The target, a C40 family peptidase from Parafrankia: MYIQGQIGIPYLWGGDGPQLTELPDGRVKVTGGFDCSGLTRAAYAAAGVKLPRTAQQQYEAGPLVPAGSFLQPGDLLFFGTGPGDVTHVGIAVSSTQMINAPHRGAVVRIDSIWRNLVGVTRPADRGLR

The starting minibinder: RRYRYLLQYDPDTGKIKVYLFDADTGFVISSKTYPVEELIEDFPDFFKIAEYNDNPLAVYDVN

Predicted structure:
Amino acid sequence: MYIQGQIGIPYLWGGDGPQLTELPDGRVKVTGGFDCSGLTRAAYAAAGVKLPRTAQQQYEAGPLVPAGSFLQPGDLLFFGTGPGDVTHVGIAVSSTQMINAPHRGAVVRIDSIWRNLVGVTRPADRGLR
Amino acid sequence: RRYRYLLQYDPDTGKIKVYLFDADTGFVISSKTYPVEELIEDFPDFFKIAEYNDNPLAVYDVN
Repeated sequence: MYIQGQIGIPYLWGGDGPQLTELPDGRVKVTGGFDCSGLTRAAYAAAGVKLPRTAQQQYEAGPLVPAGSFLQPGDLLFFGTGPGDVTHVGIAVSSTQMINAPHRGAVVRIDSIWRNLVGVTRPADRGLR
Repeated sequence: RRYRYLLQYDPDTGKIKVYLFDADTGFVISSKTYPVEELIEDFPDFFKIAEYNDNPLAVYDVN
């Protein structure tokens, strides 16, 4: 699955993913990184699904998973202080864990799902096949 | 010590350039260009990214 391969890529605010940079000495380096919603957008693009750029927009795009439903791998997990203040998004890998680009200074990693979950969405059926 | 692939689609040639890089340092070790038919079974998700981006890049584990 595309998203597990991104583990270890640095967080970059506004980042849409890694890129190639040629150094002055001619060597080529993979640079850049993801922010939280850049990671989720890239992961869904790998499954043929277009997501909006920001976490708030991705939450608003839905479709919402009803409260009390079991999580499925690939569900988008949204965090913040409420539905109008979504500040973070991750992707479920189990009922208790997610992959996310959590903040500046971190890398893409697996974390426990945070307590301030605002909601869950399940854009189009991918990766489940 | 840990290697990954970076795939880059070239829309002008319709081929994929695959870079092997050191995931700890970021430095590219080597690269090779492949036709789509050689990679489509191993990296099917990459070709969906190429539909949505003008210059798609994707990273994959070597595992």

The site spans the target's strands around L20 and V30, a stretch from Y2 to P10, and a helix with small side chains at A45 and A46. The binder pairs its backbone at G26 and V28 with the target's V30 and V28, and lays its second helix against those alanines. Nothing here is measured in a lab: structures and outcomes alike come from computation. Each design changes the template, the best binder so far.

Is binding better after L6→Y/I49→V, or not?

Prediction: Not better; it is worse. In the template, L6 rests on the target's L20 and V30, and I49 on its Y2, A45 and A46. Tyrosine may crowd one patch, or valine underfill the other, but the model cannot place this design reliably.

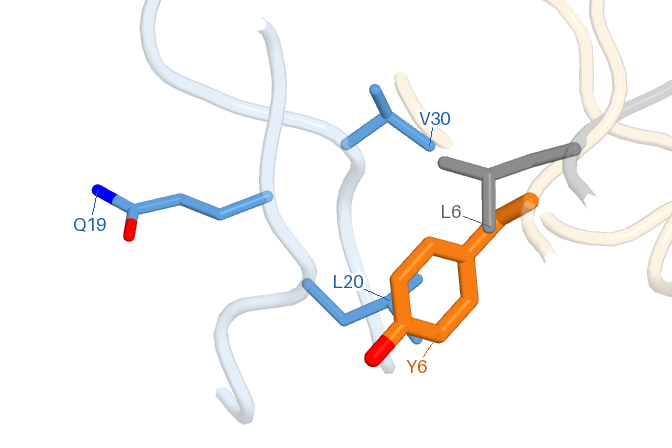
L6→Y, overlaid on the earlier pose near the target's Q19, L20 and V30, with the old side chain gray, the new one orange and target residues blue. Each close-up shows one of several predicted models, with close polar atoms joined by dashes; the description keeps to bonds found in a majority of the models.

Should I16→V count as a gain in binding?

Prediction: No, it is about neutral. Neither side chain keeps contact with the target from the binder's second strand, and losing a methyl group there seems tolerable.

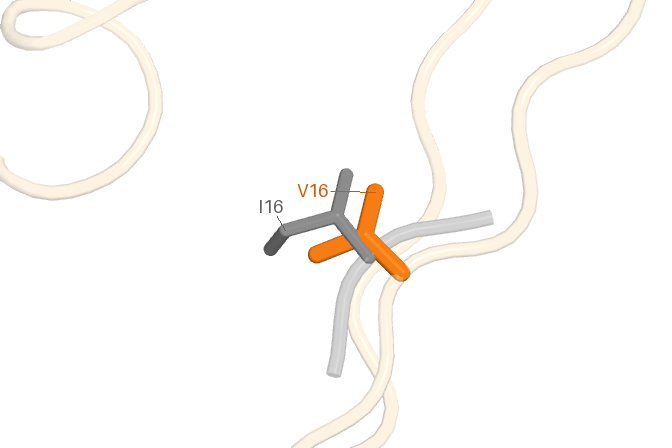
I16→V, with no target residue close enough to draw.

Up, down or flat: binding after G26→S/Y60→N?

Prediction: Down. G26 makes a backbone hydrogen bond with the target's V30, while Y60 only grazes the target's Y2. Both replacements are small and polar, perhaps poor partners for these largely nonpolar neighbours, though no dependable pose emerges to show it.

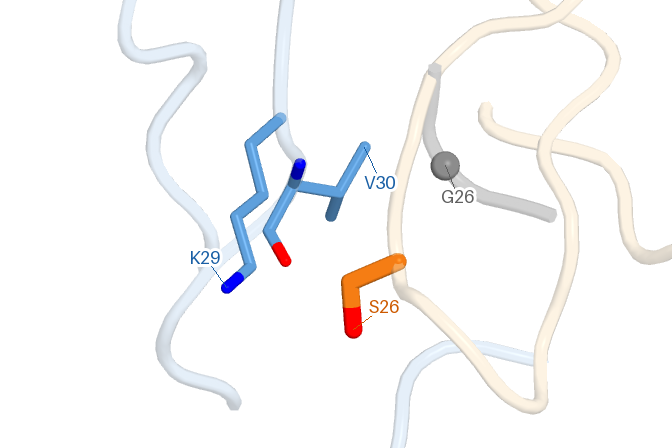
G26→S beside the target's K29 and V30.

What consequence does R4→I/V28→F/L57→E have for binding?

Prediction: It becomes weaker. Isoleucine cannot supply R4's hydrogen bonds to the backbone of the target's G5 and I7. The design also adds bulk where the two V28 residues pair, and a charge where L57 meets the target's Q19. Its placement is uncertain, and any of the three could be responsible.

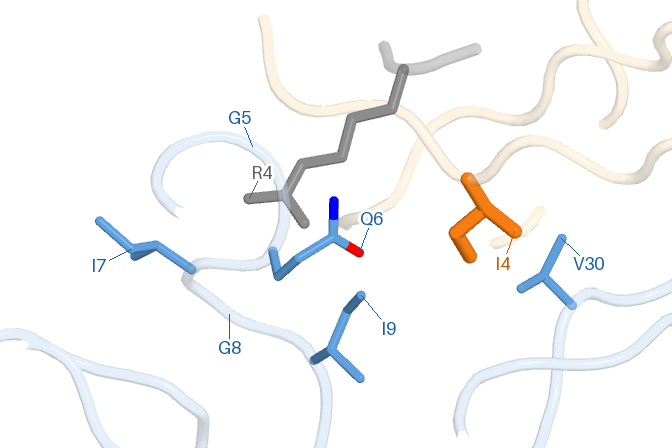
R4→I, overlaid on the earlier pose near the target's G5 to I9 and V30.

Does R4→L/F27→N/D45→T improve or worsen binding?

Prediction: It worsens it. Position 4 again loses its hydrogen-bonding side chain. The F27 ring, which lies on the target's L23, R27 and K29, goes too, as does the D45 carboxylate near the target's A46. The new contacts cannot be modelled with confidence.

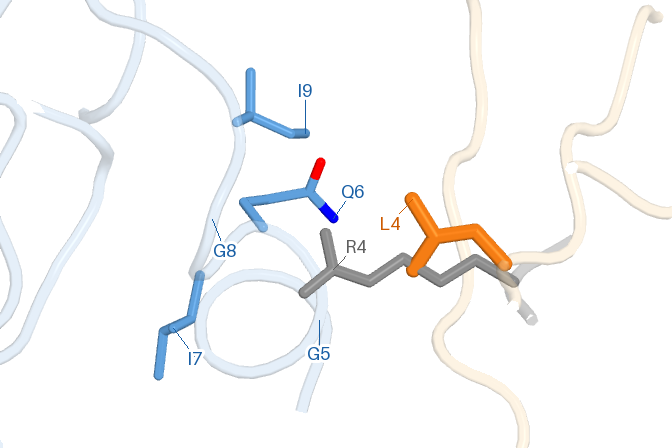
R4→L, overlaid on the earlier pose near the target's G5 to I9.

How does G26→F compare with the template?

Prediction: It probably outperforms it. The backbone bond to the target's V30 survives, and the ring now lies against the target's P10, K29 and V30. Glycine apparently leaves usable nonpolar surface uncovered. Since this change comes alone, it earns the credit, and F26 enters the template.

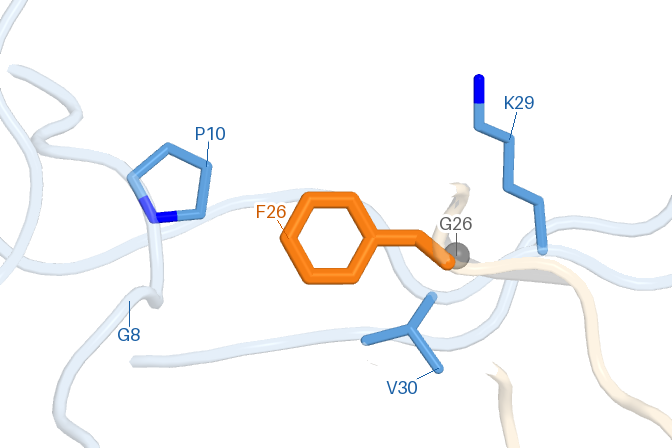
G26→F among the target's G8, P10, K29 and V30.

Is binding any better after P35→K?

Prediction: Not better; about unchanged. Neither proline nor lysine holds a contact with the target from this loop. The binder's Y52 and Y60 shift their contacts to no evident benefit, and the template keeps P35.

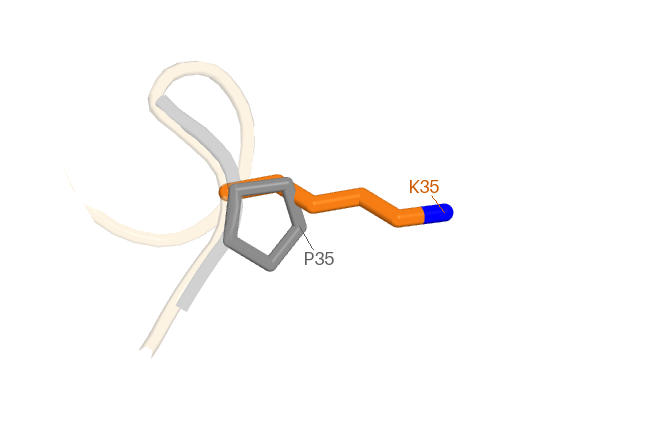
P35→K, with no target residue near enough to show.

Does the binder gain from R4→L/A58→S?

Prediction: No, it loses binding by a large margin, and has no trustworthy pose. Serine puts a hydroxyl where A58 touches the target's Y2. Still, this is the third design to decline with a nonpolar residue 4, which suggests, without isolating it, that the bonds to the target's G5 and I7 matter.

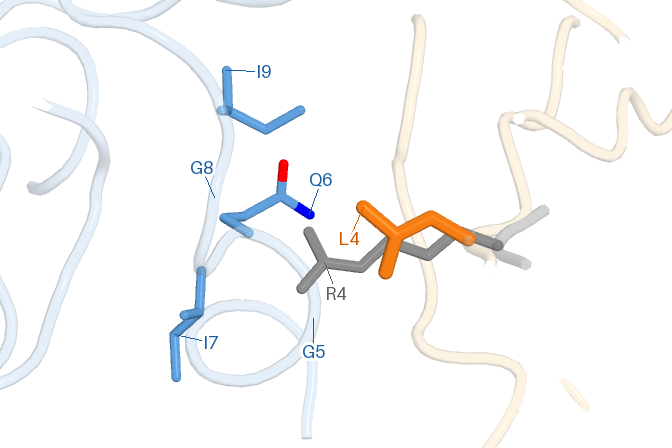
R4→L beside the target's G5 to I9.

Does binding go up, go down or stay flat with D45→T/V59→M?

Prediction: Down. T45 hardly reaches the target's A46, which D45 rests against. M59 touches the target's I9 as well as P18 but lacks V59's backbone bond to Q6, and the binder's A58 leaves the target's Y2. The longer methionine may nudge this strand out of place, although threonine could share the blame.

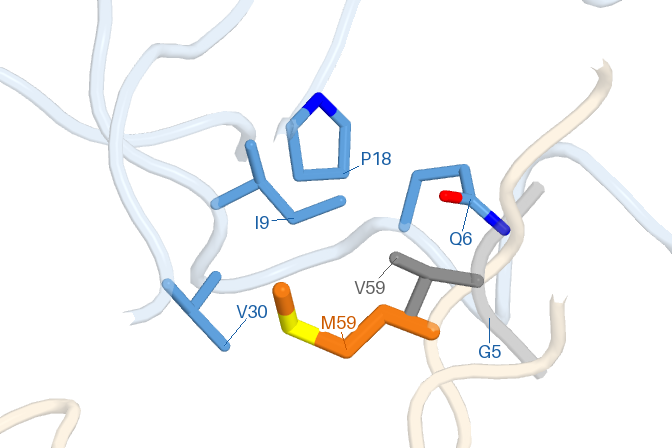
V59→M among the target's G5, Q6, I9, P18 and V30.

What does I49→L/Y52→I do to binding?

Prediction: It becomes much stronger. L49 keeps the target's A45 and A46 while letting go of Y2. I52 gives up tyrosine's hydrogen bond to the target's L51 backbone, but covers G48 and V49 in addition to A45 and K50. The binder's D45 also gains a bond to the target's Y2 backbone. These aliphatic shapes plausibly seat the helix better on a surface of small residues. Both changes go forward, their shares unknown.

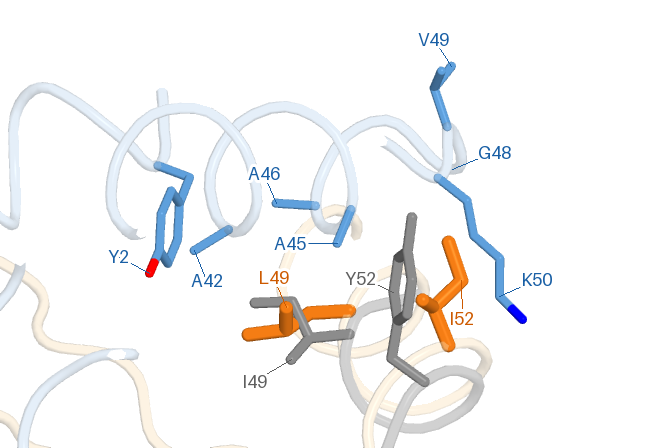
Y52→I and I49→L against the target's Y2, A42, A45, A46 and G48 to K50.

Does L6→W/F26→L/D45→V help or harm binding?

Prediction: It harms it greatly. Tryptophan is much bulkier than L6, which here touches the target's P18 and L20. Leucine replaces the ring on the target's P10, and valine cannot make D45's hydrogen bond. With no credible pose, these possible costs cannot be separated.

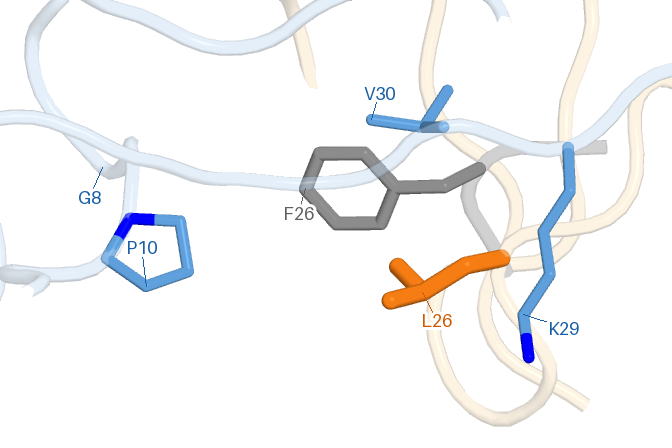
F26→L near the target's G8, P10, K29 and V30.

How does K48→R measure up to the template?

Prediction: It probably matches it. Both long, positive side chains lie on the target's A46 and A47. Arginine adds a hydrogen bond to the A46 backbone, which may merely replace one to water. K48 stays.

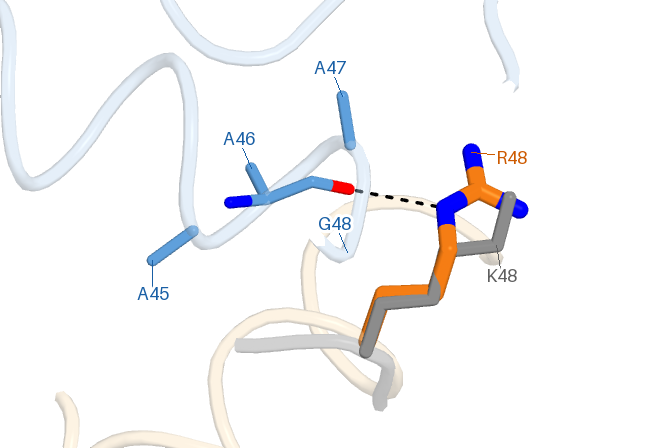
K48→R beside the target's A45 to G48.

Is binding better with F27→E/L49→F, or not?

Prediction: Not better; worse. E27 trades contact with the target's L23 for a salt bridge to its R27. F49 reaches the target's A42 as well as A45 and A46, while the binder's F26 and L57 lose touch with the target's K29 and P18. An oversized ring at 49 might shift the binder, but the contacts do not settle the cause.

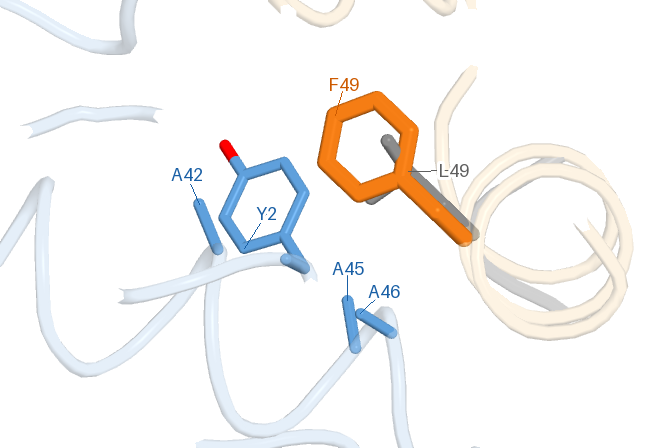
L49→F against the target's Y2, A42, A45 and A46.

Should Y60→F be considered a gain in binding?

Prediction: Yes, it gains. Tyrosine only brushes the target's Y2, whereas phenylalanine sits against it. Dropping the hydroxyl probably lets the ring settle without burying a polar group. The gain comes even though the binder's D45 loses its hold on that same Y2. F60 joins the template.

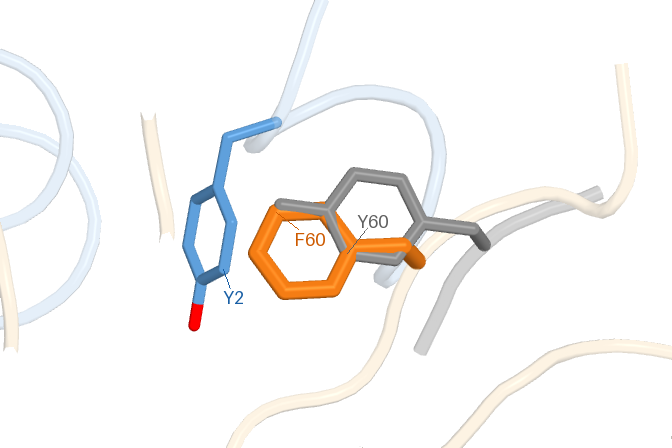
Y60→F next to the target's Y2.

Up, down or flat after N53→S?

Prediction: Flat. N53 scarcely meets the target's A45, and the shorter serine has no lasting contact, so there seems little to lose. The template is unchanged.

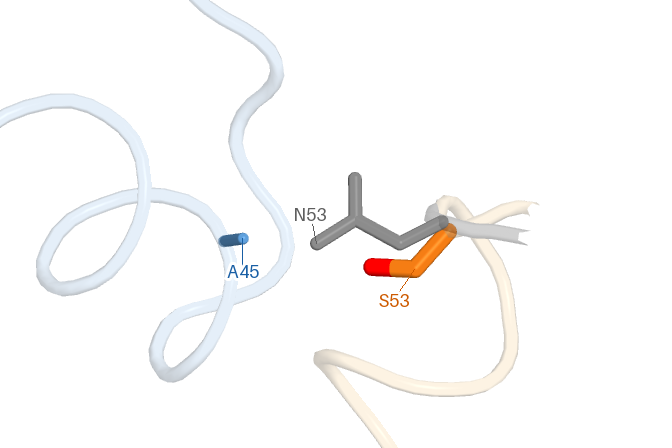
N53→S near the target's A45.

What effect does R4→K/F27→E/N53→Y have on binding?

Prediction: It becomes stronger. K4 preserves the bonds to the target's G5 and I7, and E27 again pairs with the target's R27. Y53 reaches much farther than asparagine, hydrogen bonding to the target's R41 and lying across R41, A45 and K50. That added surface is an attractive explanation, but no change is isolated. E27 evidently can belong to an improved design, which casts more suspicion on F49 earlier. All three changes are kept.

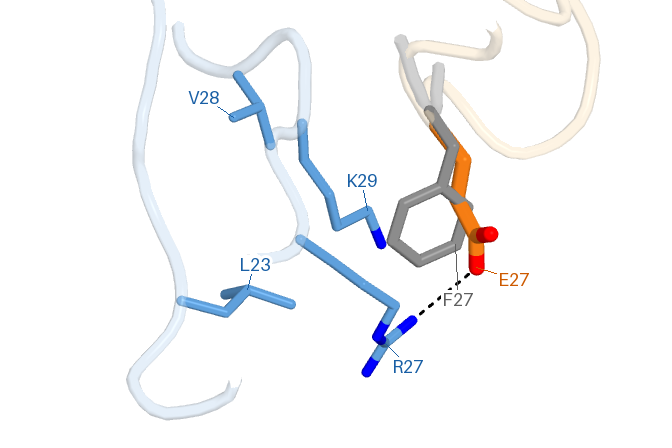
F27→E beside the target's L23, R27, V28 and K29.

Does L57→K improve binding or worsen it?

Prediction: Neither; it looks neutral. Lysine keeps leucine's contact with the target's Q19, adds a hydrogen bond to it and reaches L20. Meanwhile the binder's A58 and V59 lose contacts with the target's Y2, perhaps cancelling the benefit. L57 remains.

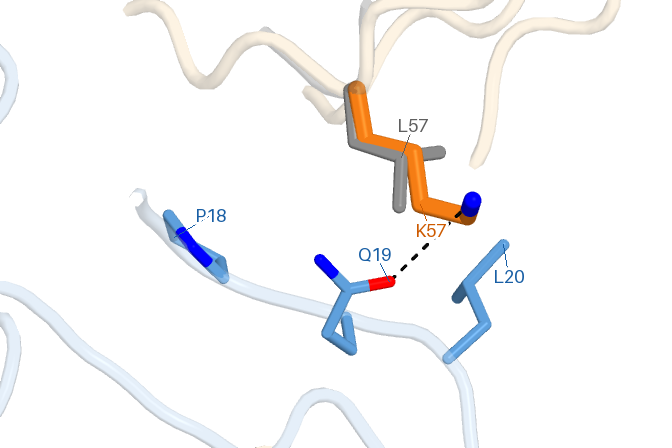
L57→K near the target's P18, Q19 and L20.

How does L49→N/I52→K fare against the template?

Prediction: It probably falls far short. N49 and K52 bond to the backbone of the target's A46 and G48, respectively, yet contact with its Y2, A42, A45, V49 and K50 disappears at these positions. The binder's D45 and K48 also slip off A46. Polar bonds seem a poor substitute for nonpolar coverage here.

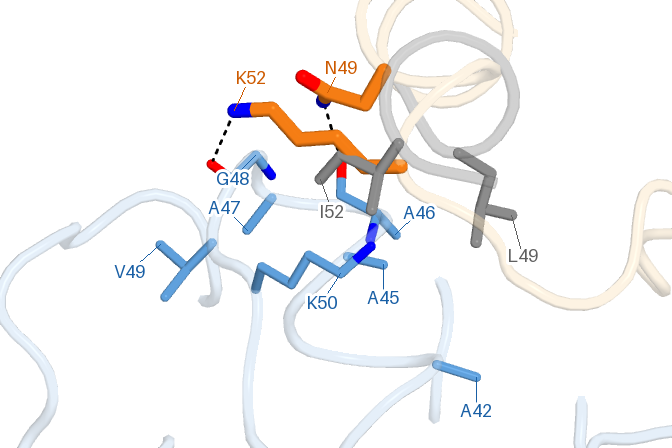
L49→N and I52→K facing the target's A42 and A45 to K50.

Is binding better after I40→L/D61→N?

Prediction: Not better; essentially unchanged. Position 40, in the binder's first helix, has no stable target contact with either residue. Position 61 only skims the target's Q4 and G5, charged or not. Neither change is kept.

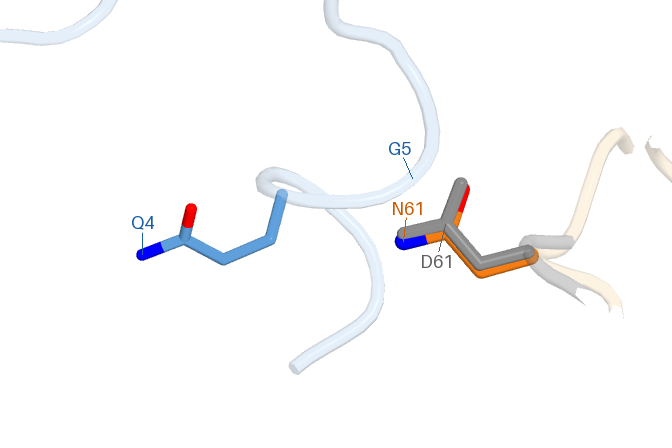
D61→N near the target's Q4 and G5.

The best design carries R4→K/G26→F/F27→E/I49→L/Y52→I/N53→Y/Y60→F. It is predicted to bind far better than the start, with a confidently modelled interface.

Its sequence: RRYKYLLQYDPDTGKIKVYLFDADTFEVISSKTYPVEELIEDFPDFFKLAEIYDNPLAVFDVN

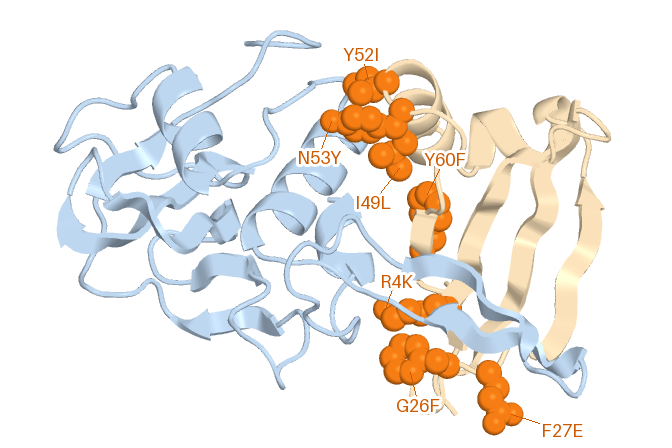
The whole final complex, target pale blue and binder pale orange, with side chains that differ from the start as orange spheres.

So what does this target want? The predictions favor backbone pairing through binder positions 26 and 28, with L6, Y19 and F21 covering the target's L20 and V30, and V59 bonding to its Y2 and Q6. The clearest individual preferences are phenylalanine at 26, over the target's P10 and V30, and at 60, against its Y2. Along the target's helix and following loop, they favor medium aliphatic side chains, leucine at 49 and isoleucine at 52.

With less certainty, because these changes come together, they favor a long, positive hydrogen-bond donor at 4, glutamate at 27 facing the target's R27, and tyrosine at 53 reaching its R41. They disfavor designs with a nonpolar residue at 4, polar residues at both 49 and 52, large rings at 6 or 49, or threonine or valine in place of D45, though each is seen only in combination. The changes tried at 16, 35, 40, 48, 57 and 61 make little predicted difference, even when they add a hydrogen bond.